The target was anhydro-N-acetylmuramic acid kinase from Pasteurellaceae, possibly a single domain of it: MNVDQALLRRHLKQLQLNLAHLALWQAMPPQQERLVSEQPFHVDTLEPHEWLQWIFLPRMSALLDSGAELPTKIAITPYIEEAMSGMERIELLLKPLSEIEELLNDHR

The starting binder was a nanobody (VHH) of 121 residues: EVQLLESGGGLVQPGGSLRLSCAASGFTVRRSIMYWVRQAPGKGPEWVSTIFARSNLKYYADSVKGRFTISRDNSKNTLYLQMNSLRAEDTAVYYCAKVASRGSRGRVTYRGQGTLVTVSS

Backbone model:
């Protein structure tokens, strides 16, 4: 409950800006059926950057805006590193993600 | 050509155990995100478990967490699902699947023909 929410919002915003800088930010959402999945990171229906934009960022924003409990013990950077390996400038995604994880995983 | 062959299903009593195997060819299990999905008679598919390639992270549906274990043997190019403390609601055809390259509708998956697990007293 002691997560620095202002800092978390700044890291989430930085992730969004970096997705746009890398030309990974989409103007239109994917087809609705691709946004439905029970799998981690929607690995069966979404590319990694689509999951970040259309699932992760909106979910985090909704949790922050509602005051609901934030997730703990998340591990997004291992997935992004694996799924987007070889991508030029991947550190632009990994850095804000690791900062988000540190904030969320260091609080109980 | 990607091929997946599930085996190890059968009839088992509640509380029993089974180990499912998924023999893979045409790709390397070690380098692939793979998962198990099941389909009970008259129901839609239900995700069971996913294993990531390099990170070796493992994820489970809440309905099987603590009872099922996903694993792989890279030397045999084979994926496994160890199922313990089986219940009647685990009765289904179990499919292994491989997440594949990107397509116009998102990711394409490959899956095998399935292996039937029946849990009945």
């Amino acid at each position: 409950m002691n997560v620095d929410q202002a800092l978390l919002r700044r890291h989430l915003k930085q992730l969004q800006l970096n997705l746009a800088h890398l030309a990974l930010w989409q103007a239109m959402p994917p087809q609705q059926e691709r946004l439905v999945s029970e799998q981690p990171f929607h690995v069966d229906t979404l590319e990694p950057h689509e999951w970040l934009q259309w699932i992760f960022l909106p979910r985090m924003s909704a949790l922050l805006d509602s005051g609901a409990e934030l997730p703990t013990k998340i591990a997004i950077t291992p997935y992004i590193e694996e799924a987007m390996s070889g991508m030029e400038r991947i550190e632009l995604l990994l850095k804000p993600l690791s900062e988000i994880e540190e904030l969320l995983n260091d609080h109980r | 050509e990607v091929q997946l062959l599930e085996s190890g299903g059968g009839l088992v009593q509640p509380g029993g155990s089974l180990r499912l195997s998924c023999a893979a060819s045409g790709f390397t299990v070690r380098r692939s995100i793979m998962y198990w999905v099941r389909q009970a008679p008259g129901k839609g598919p239900e995700w069971v478990s996913t294993i990531f390639a390099r990170s070796n992270l493992k994820y489970y549906a809440d309905s099987v967490k603590g009872r099922f274990t996903i694993s792989r043997d890279n030397s045999k190019n084979t994926l496994y699902l160890q199922m313990n403390s089986l219940r009647a609601e685990d009765t289904a055809v179990y499919y292994c699947a491989k997440v594949a390259s990107r397509g116009s509708r998102g990711r394409v998956t490959y899956r095998g023909q399935g292996t039937l697990v029946t849990v009945s007293s």

The site comprised an acidic target loop running from Glu38 to Glu47, which includes the nonpolar Pro40, Phe41 and Val43, and a helix bearing Pro78, Tyr79 and Glu82. The binder's CDR2 spanned both elements, while its Tyr35, Trp47 and Arg107 also met the loop. Residues are numbered sequentially along each chain, not by an antibody scheme. All structures and binding outcomes are predictions, with no experimental measurements behind them. Each mutation was made in the best design so far, called the parent, and compared with it.

## Trial 1: Phe52

Introducing arginine in place of Phe52 in the binder greatly lowered its predicted affinity. The CDR2 phenylalanine had lain against target Pro40, Phe41, Val43, Tyr79 and Glu82, whereas the variant could not be placed reliably. A charged group probably suited this largely nonpolar patch poorly, despite the nearby glutamate.

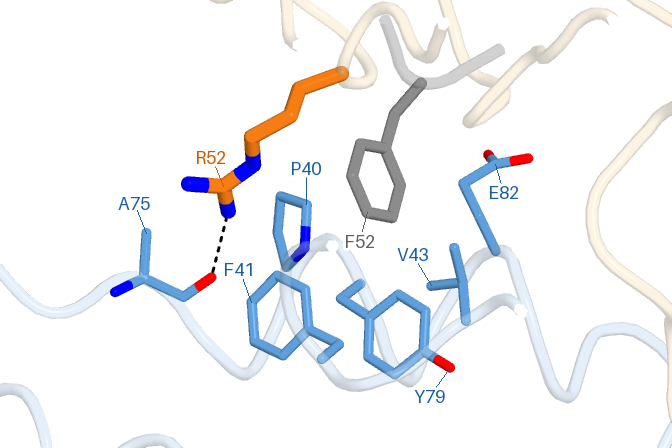
Arginine (orange) in place of binder Phe52 (gray), with target residues including Pro40, Phe41, Val43, Tyr79 and Glu82 in blue. The close-ups each come from a single predicted structure, whose polar contacts are dashed; the discussion ignores those that don't recur across predictions.

## Trial 2: Tyr59

Tryptophan in place of Tyr59 in CDR2 left computed binding level with the parent's. Both rings rested on target Pro40 and Phe41, so the larger one found no new partner. Elsewhere, gains such as binder Ile33 meeting target Tyr79 came with losses such as a hydrogen bond from binder Ser55 to target Glu82. Tyrosine was kept.

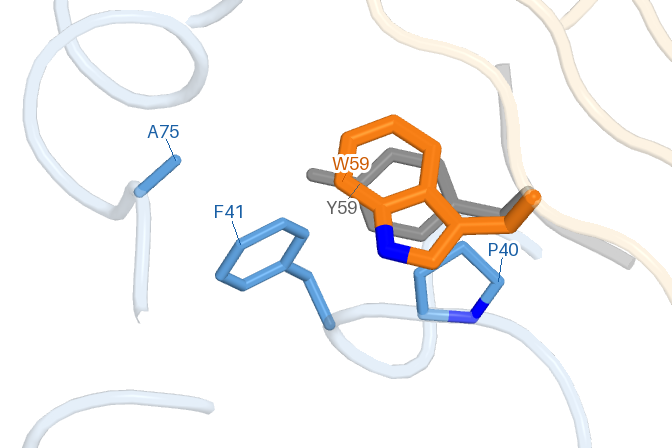
Tryptophan in place of binder Tyr59, with target Pro40, Phe41 and Ala75.

## Trial 3: Ile33

With arginine in place of Ile33, binding was expected to be much weaker than the parent's. This CDR1 isoleucine had only grazed target Tyr79 and Glu82, yet the variant had no dependable binding geometry. A long, charged side chain may have been hard to accommodate between the target's loop and helix.

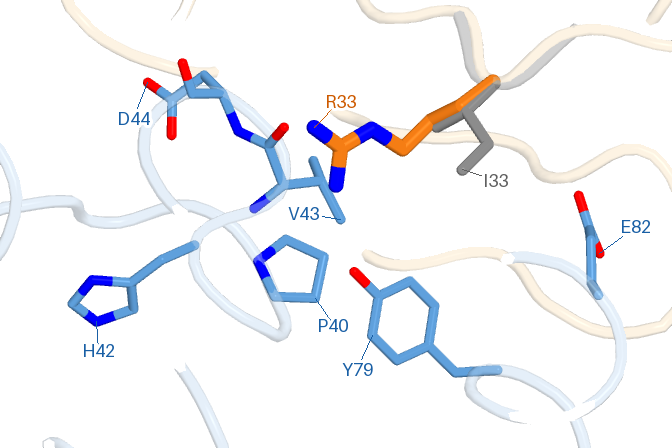
Arginine in place of binder Ile33, superposed on the parent's pose, with target residues including Val43, Tyr79 and Glu82.

## Trial 4: Phe52

Predicted affinity fell with histidine in place of Phe52. Of the five target residues contacted by the phenylalanine, histidine retained only Tyr79. Its more polar ring was probably a poorer match for this surface, suggesting that aromaticity alone was insufficient.

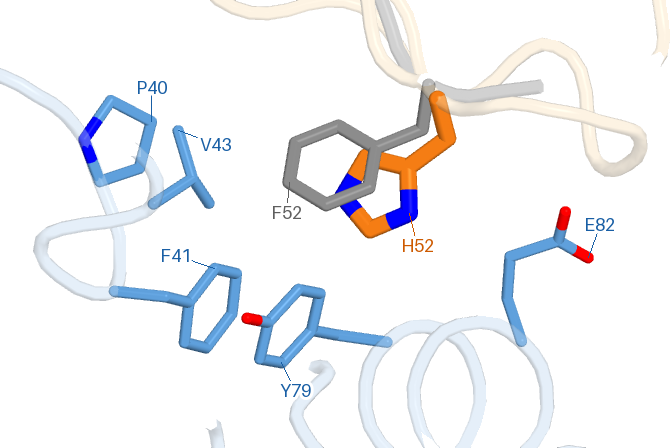
Histidine in place of binder Phe52, with target Pro40, Phe41, Val43, Tyr79 and Glu82.

## Trial 5: Arg54

Checked in silico, lysine in place of Arg54 looked neutral. This CDR2 position kept its backbone hydrogen bond to target Glu82, an interaction that needs no particular side chain. Lysine added packing against Glu82 and a hydrogen bond to target Ser85 without evident benefit, and arginine stayed.

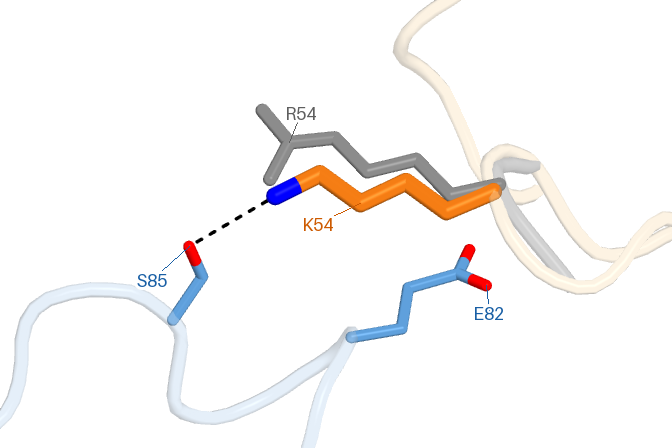
Lysine in place of binder Arg54, with target Glu82 and Ser85.

## Trial 6: Arg105

The variant with asparagine in place of Arg105 was predicted to bind about as well as the parent. The CDR3 arginine had skimmed target Gln31 and Arg34, and asparagine skimmed only Arg34. The position appeared too peripheral for the lost charge to matter, and the mutation was not retained.

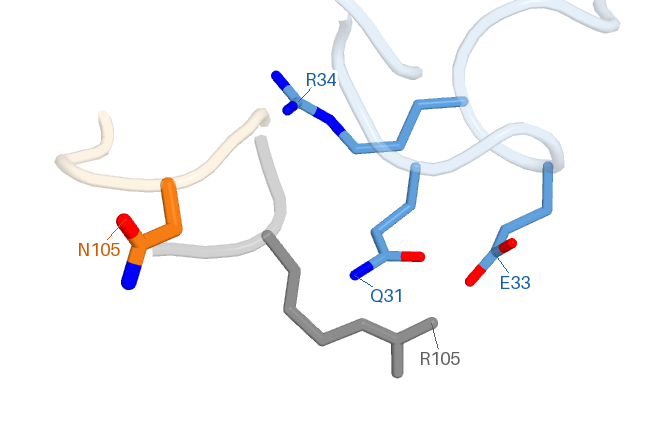
Asparagine in place of binder Arg105, with target Gln31, Glu33 and Arg34.

## Trial 7: Thr50

Introducing proline in place of Thr50 lowered the binder's modelled affinity. The threonine had hydrogen-bonded to target Gln39 and lain against Pro40, and no reliable complex emerged for the variant. Proline lacks both the hydroxyl and a backbone amide hydrogen, so it may have removed that bond and distorted the start of CDR2.

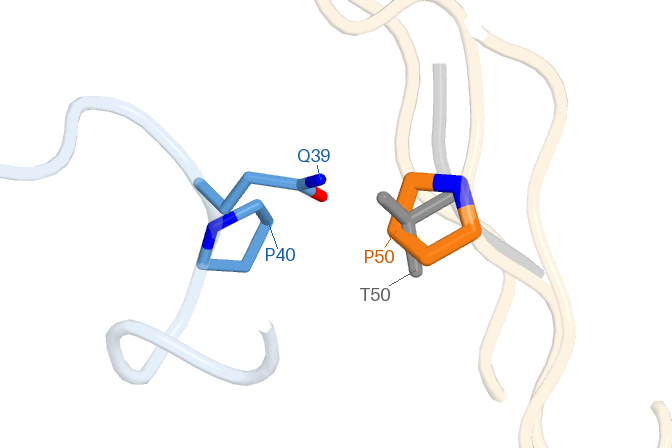
Proline in place of binder Thr50, with target Gln39 and Pro40.

## Trial 8: Phe52

Leucine in place of Phe52 raised computed binding above the parent's. Leucine contacted only target Tyr79, while binder Ile33 gained packing against target Val43. Histidine had kept the same lone partner and fared worse, so the extent of contact at position 52 did not explain the gain. A compact, fully nonpolar side chain may have suited the patch while letting CDR1 settle against the loop. This variant became the parent.

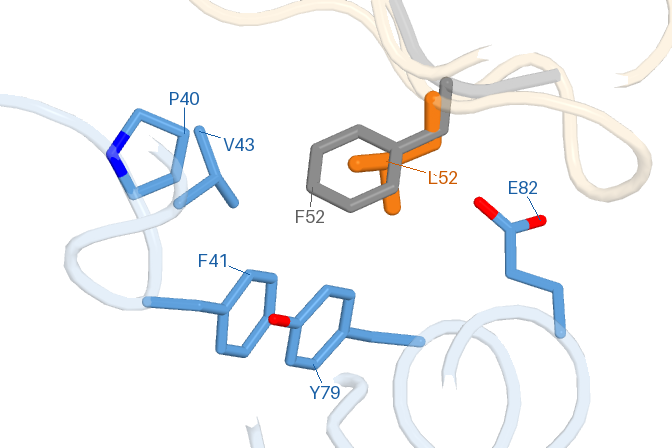
Leucine in place of binder Phe52, with target Pro40, Phe41, Val43, Tyr79 and Glu82.

## Trial 9: Arg107

With glutamine in place of Arg107, binding was expected to be weaker than the parent's. In the new parent, this CDR3 arginine formed a salt bridge with target Glu47, hydrogen-bonded to Tyr79 and the Val43 backbone, and lay along Leu46 and Glu47. Glutamine rested on target Thr45 and Leu46 and bonded to the Leu46 backbone. Being shorter and neutral, it apparently could not replace the charge pairing or the link between loop and helix.

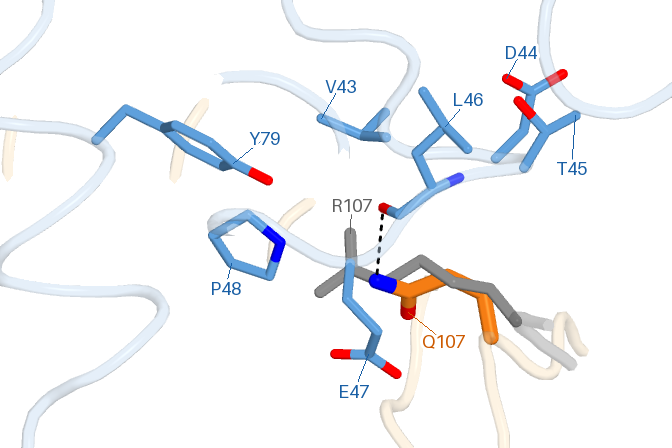
Glutamine in place of binder Arg107, with target Val43 through Pro48 and Tyr79.

## Trial 10: Val108

Predicted affinity dropped with serine in place of Val108. Neither residue made persistent contact with the target, so the interface offered no direct explanation. Valine's nonpolar bulk may have helped to support CDR3 next to binder Arg107.

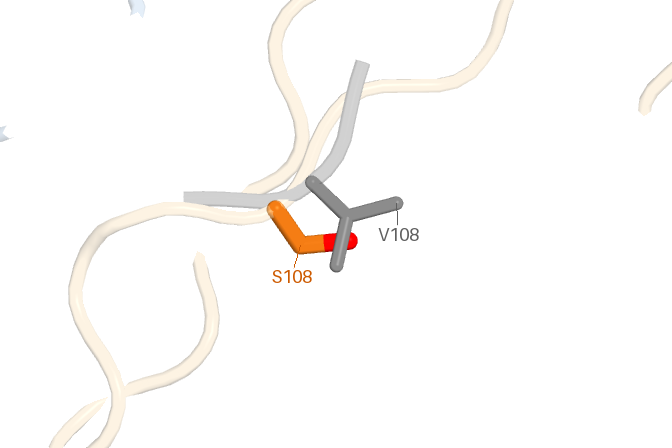
Serine in place of binder Val108, with no target residue near enough to be drawn.

## Trial 11: Thr109

Assessed in silico, serine in place of Thr109 looked like an improvement. Both residues only brushed target Asp44. Elsewhere, binder Trp47 gained a backbone hydrogen bond to target Glu38, while binder Thr50 and Val99 lost packing against target Pro40 and Val43, respectively. Removing a methyl group from CDR3 may have acted indirectly, through a small adjustment in fit. The mutation was carried forward alongside Leu52.

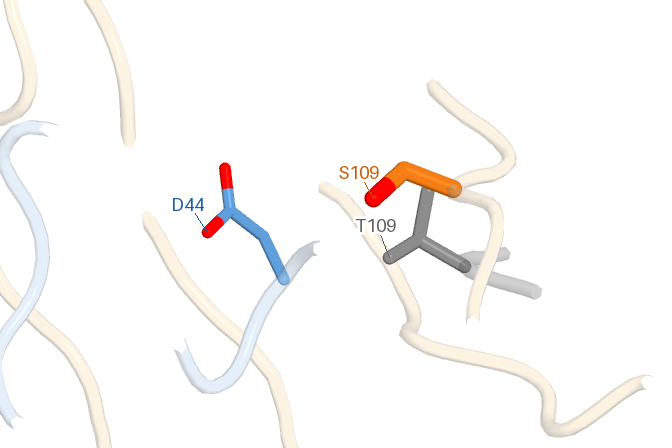
Serine in place of binder Thr109, with target Asp44.

## Trial 12: Tyr35

The variant with threonine in place of Tyr35 was predicted to bind less tightly than the parent. The CDR1 tyrosine had pressed against target Gln39 and Asp44, whereas threonine scarcely reached Gln39. Binder Thr50 also lost its hydrogen bond to Gln39, and nearby packing rearranged. Threonine was probably too short to fill the ring's place against the loop.

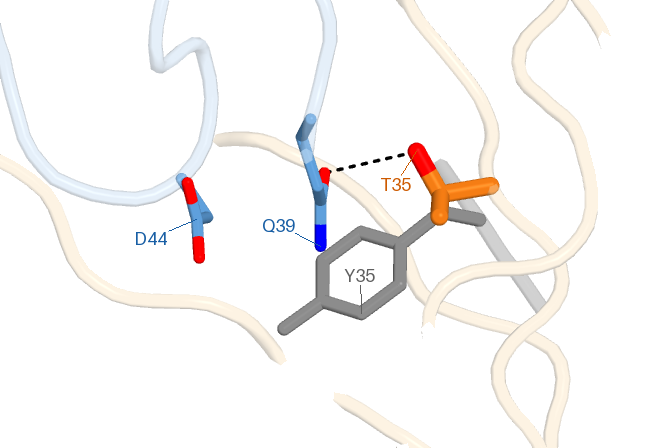
Threonine in place of binder Tyr35, with target Gln39 and Asp44.

## Trial 13: Leu52

Introducing glutamine in place of Leu52 sharply lowered the binder's predicted affinity. Leucine in this parent sat against target Tyr79 and Glu82, and the variant's placement was uncertain. Because glutamine is close to leucine in size, polarity was the likelier cause, consistent with the losses for arginine and histidine here.

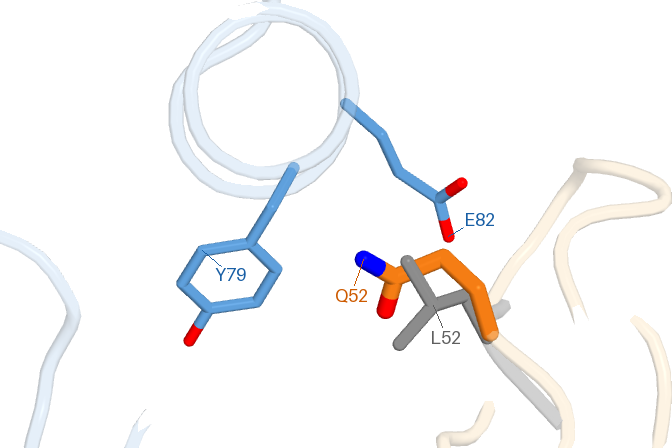
Glutamine in place of binder Leu52, superposed on the parent's pose, with target Tyr79 and Glu82.

## Trial 14: Val108

Tyrosine in place of Val108 left computed binding essentially unchanged. Each side chain made only glancing contact with target Asp44. Together with the serine result, this suggested that the position needed some bulk or nonpolar surface but no exact shape. Valine was kept.

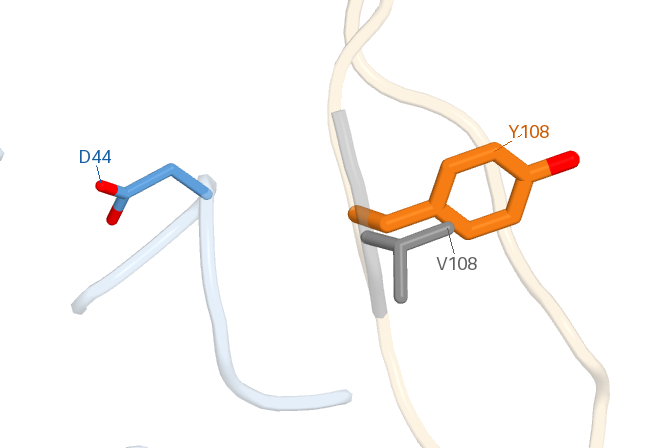
Tyrosine in place of binder Val108, with target Asp44.

## Trial 15: Tyr59

With phenylalanine in place of Tyr59, binding was expected to be on par with the parent's. The ring still covered target Pro40 and Phe41, so the hydroxyl appeared dispensable. All three aromatic residues examined here performed similarly, and tyrosine remained.

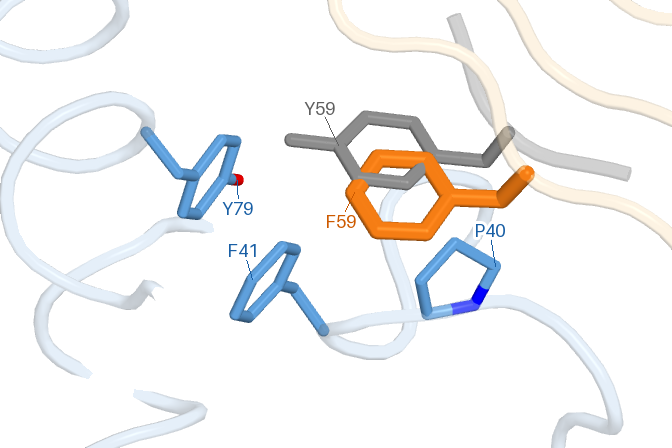
Phenylalanine in place of binder Tyr59, with target Pro40, Phe41 and Tyr79.

## Trial 16: Ser104

Predicted affinity stayed about the same with glutamate in place of Ser104. The CDR3 serine had lightly touched target Arg34 and Glu50, while glutamate made a backbone hydrogen bond to target Glu47 in a shifted pose. Among other changes, binder Trp47 gained a hydrogen bond to target Gln39, but binder Ser101 and Arg107 lost theirs to target Glu47 and the Val43 backbone, respectively. Gains and losses seemed to cancel, and the parent stood.

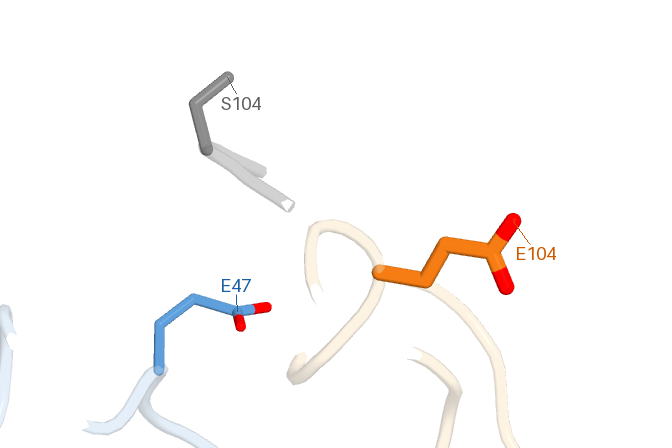
Glutamate in place of binder Ser104, with the parent superposed on the new pose and target Glu47 shown.

## Trial 17: Gly106

Examined in silico, aspartate in place of Gly106 looked detrimental. The CDR3 glycine had sat just within reach of target Arg34, Thr45, Glu47 and Glu50, whereas aspartate held no lasting contact. The binder shifted, gaining some packing but losing, among other contacts, those of its Tyr35 with target Asp44 and its Trp47 backbone with target Glu38. Repulsion from the nearby glutamates, added bulk or lost backbone flexibility could each have contributed.

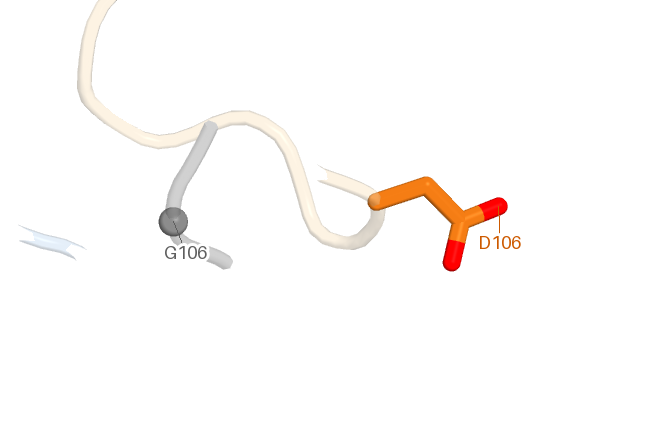
Aspartate in place of binder Gly106, with the parent superposed on the new pose and no target residue near enough to be drawn.

## Trial 18: Ser101

The variant with glycine in place of Ser101 was predicted to bind far less tightly than the parent. The serine's hydrogen bond to target Glu47 disappeared, as did bonds from binder Trp47, Ser55 and Arg107 to target Glu38, Glu82 and Tyr79, respectively. The Glu47 bond had been lost without net penalty in trial 16, so its loss alone was probably not the explanation. Glycine may also have loosened CDR3 and disturbed the wider interface.

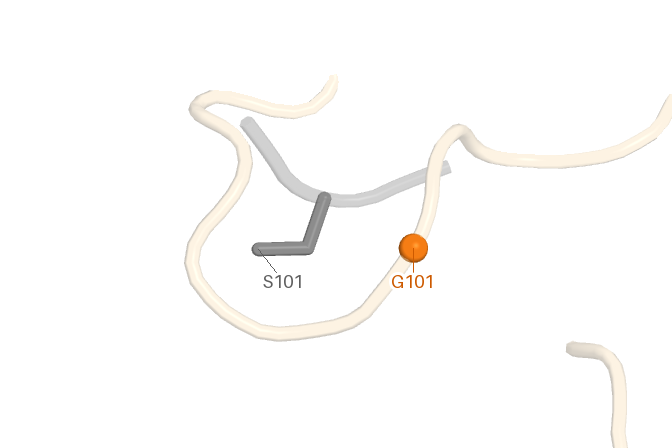
Glycine in place of binder Ser101, with the parent superposed on the new pose and no target residue near enough to be drawn.

## Final design and target preferences

The best design carried leucine in place of Phe52 and serine in place of Thr109: EVQLLESGGGLVQPGGSLRLSCAASGFTVRRSIMYWVRQAPGKGPEWVSTILARSNLKYYADSVKGRFTISRDNSKNTLYLQMNSLRAEDTAVYYCAKVASRGSRGRVSYRGQGTLVTVSS

It was predicted to bind far better than the starting nanobody, although its interface was modelled with only moderate confidence.

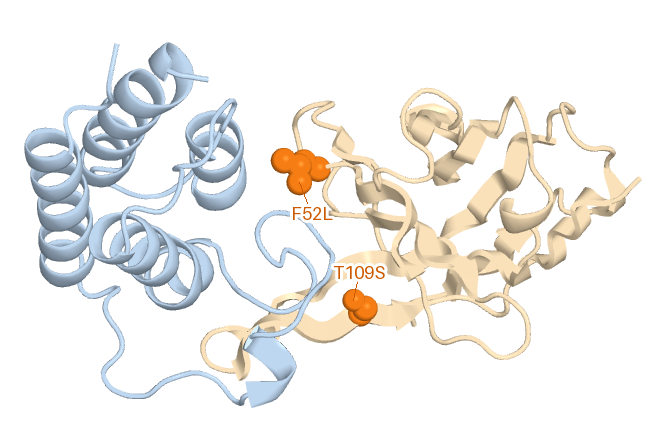
The final complex, with the target in pale blue, the binder in pale orange, and binder Leu52 and Ser109 as orange spheres.

At the target helix, the predictions favored a nonpolar side chain at binder position 52 against target Tyr79, with leucine preferred to phenylalanine. Beside it, the backbone of binder residues 53 to 55 hydrogen-bonded to target Glu82, and binder Leu57 covered target Pro78.

Along the target loop, they favored nonpolar Ile33 against target Val43, the large ring of Tyr35 against target Gln39 and Asp44, and the hydroxyl-bearing Thr50 bonded to target Gln39. Binder Trp47 lay across target Glu38 to Pro40, and any of the three aromatics tried at position 59 served against target Pro40 and Phe41. In CDR3, the preferred residues were a long, positively charged Arg107 and a hydrogen-bonding Ser101, both directed at target Glu47, supported by glycine at 106, valine or tyrosine at 108, and serine at 109.

Binder positions 54, 104 and 105 tolerated the single substitutions examined. The predictions disfavored polar or charged residues at 52, arginine at 33, proline at 50, aspartate at 106, and the smaller replacements tried at 35, 101, 107 and 108.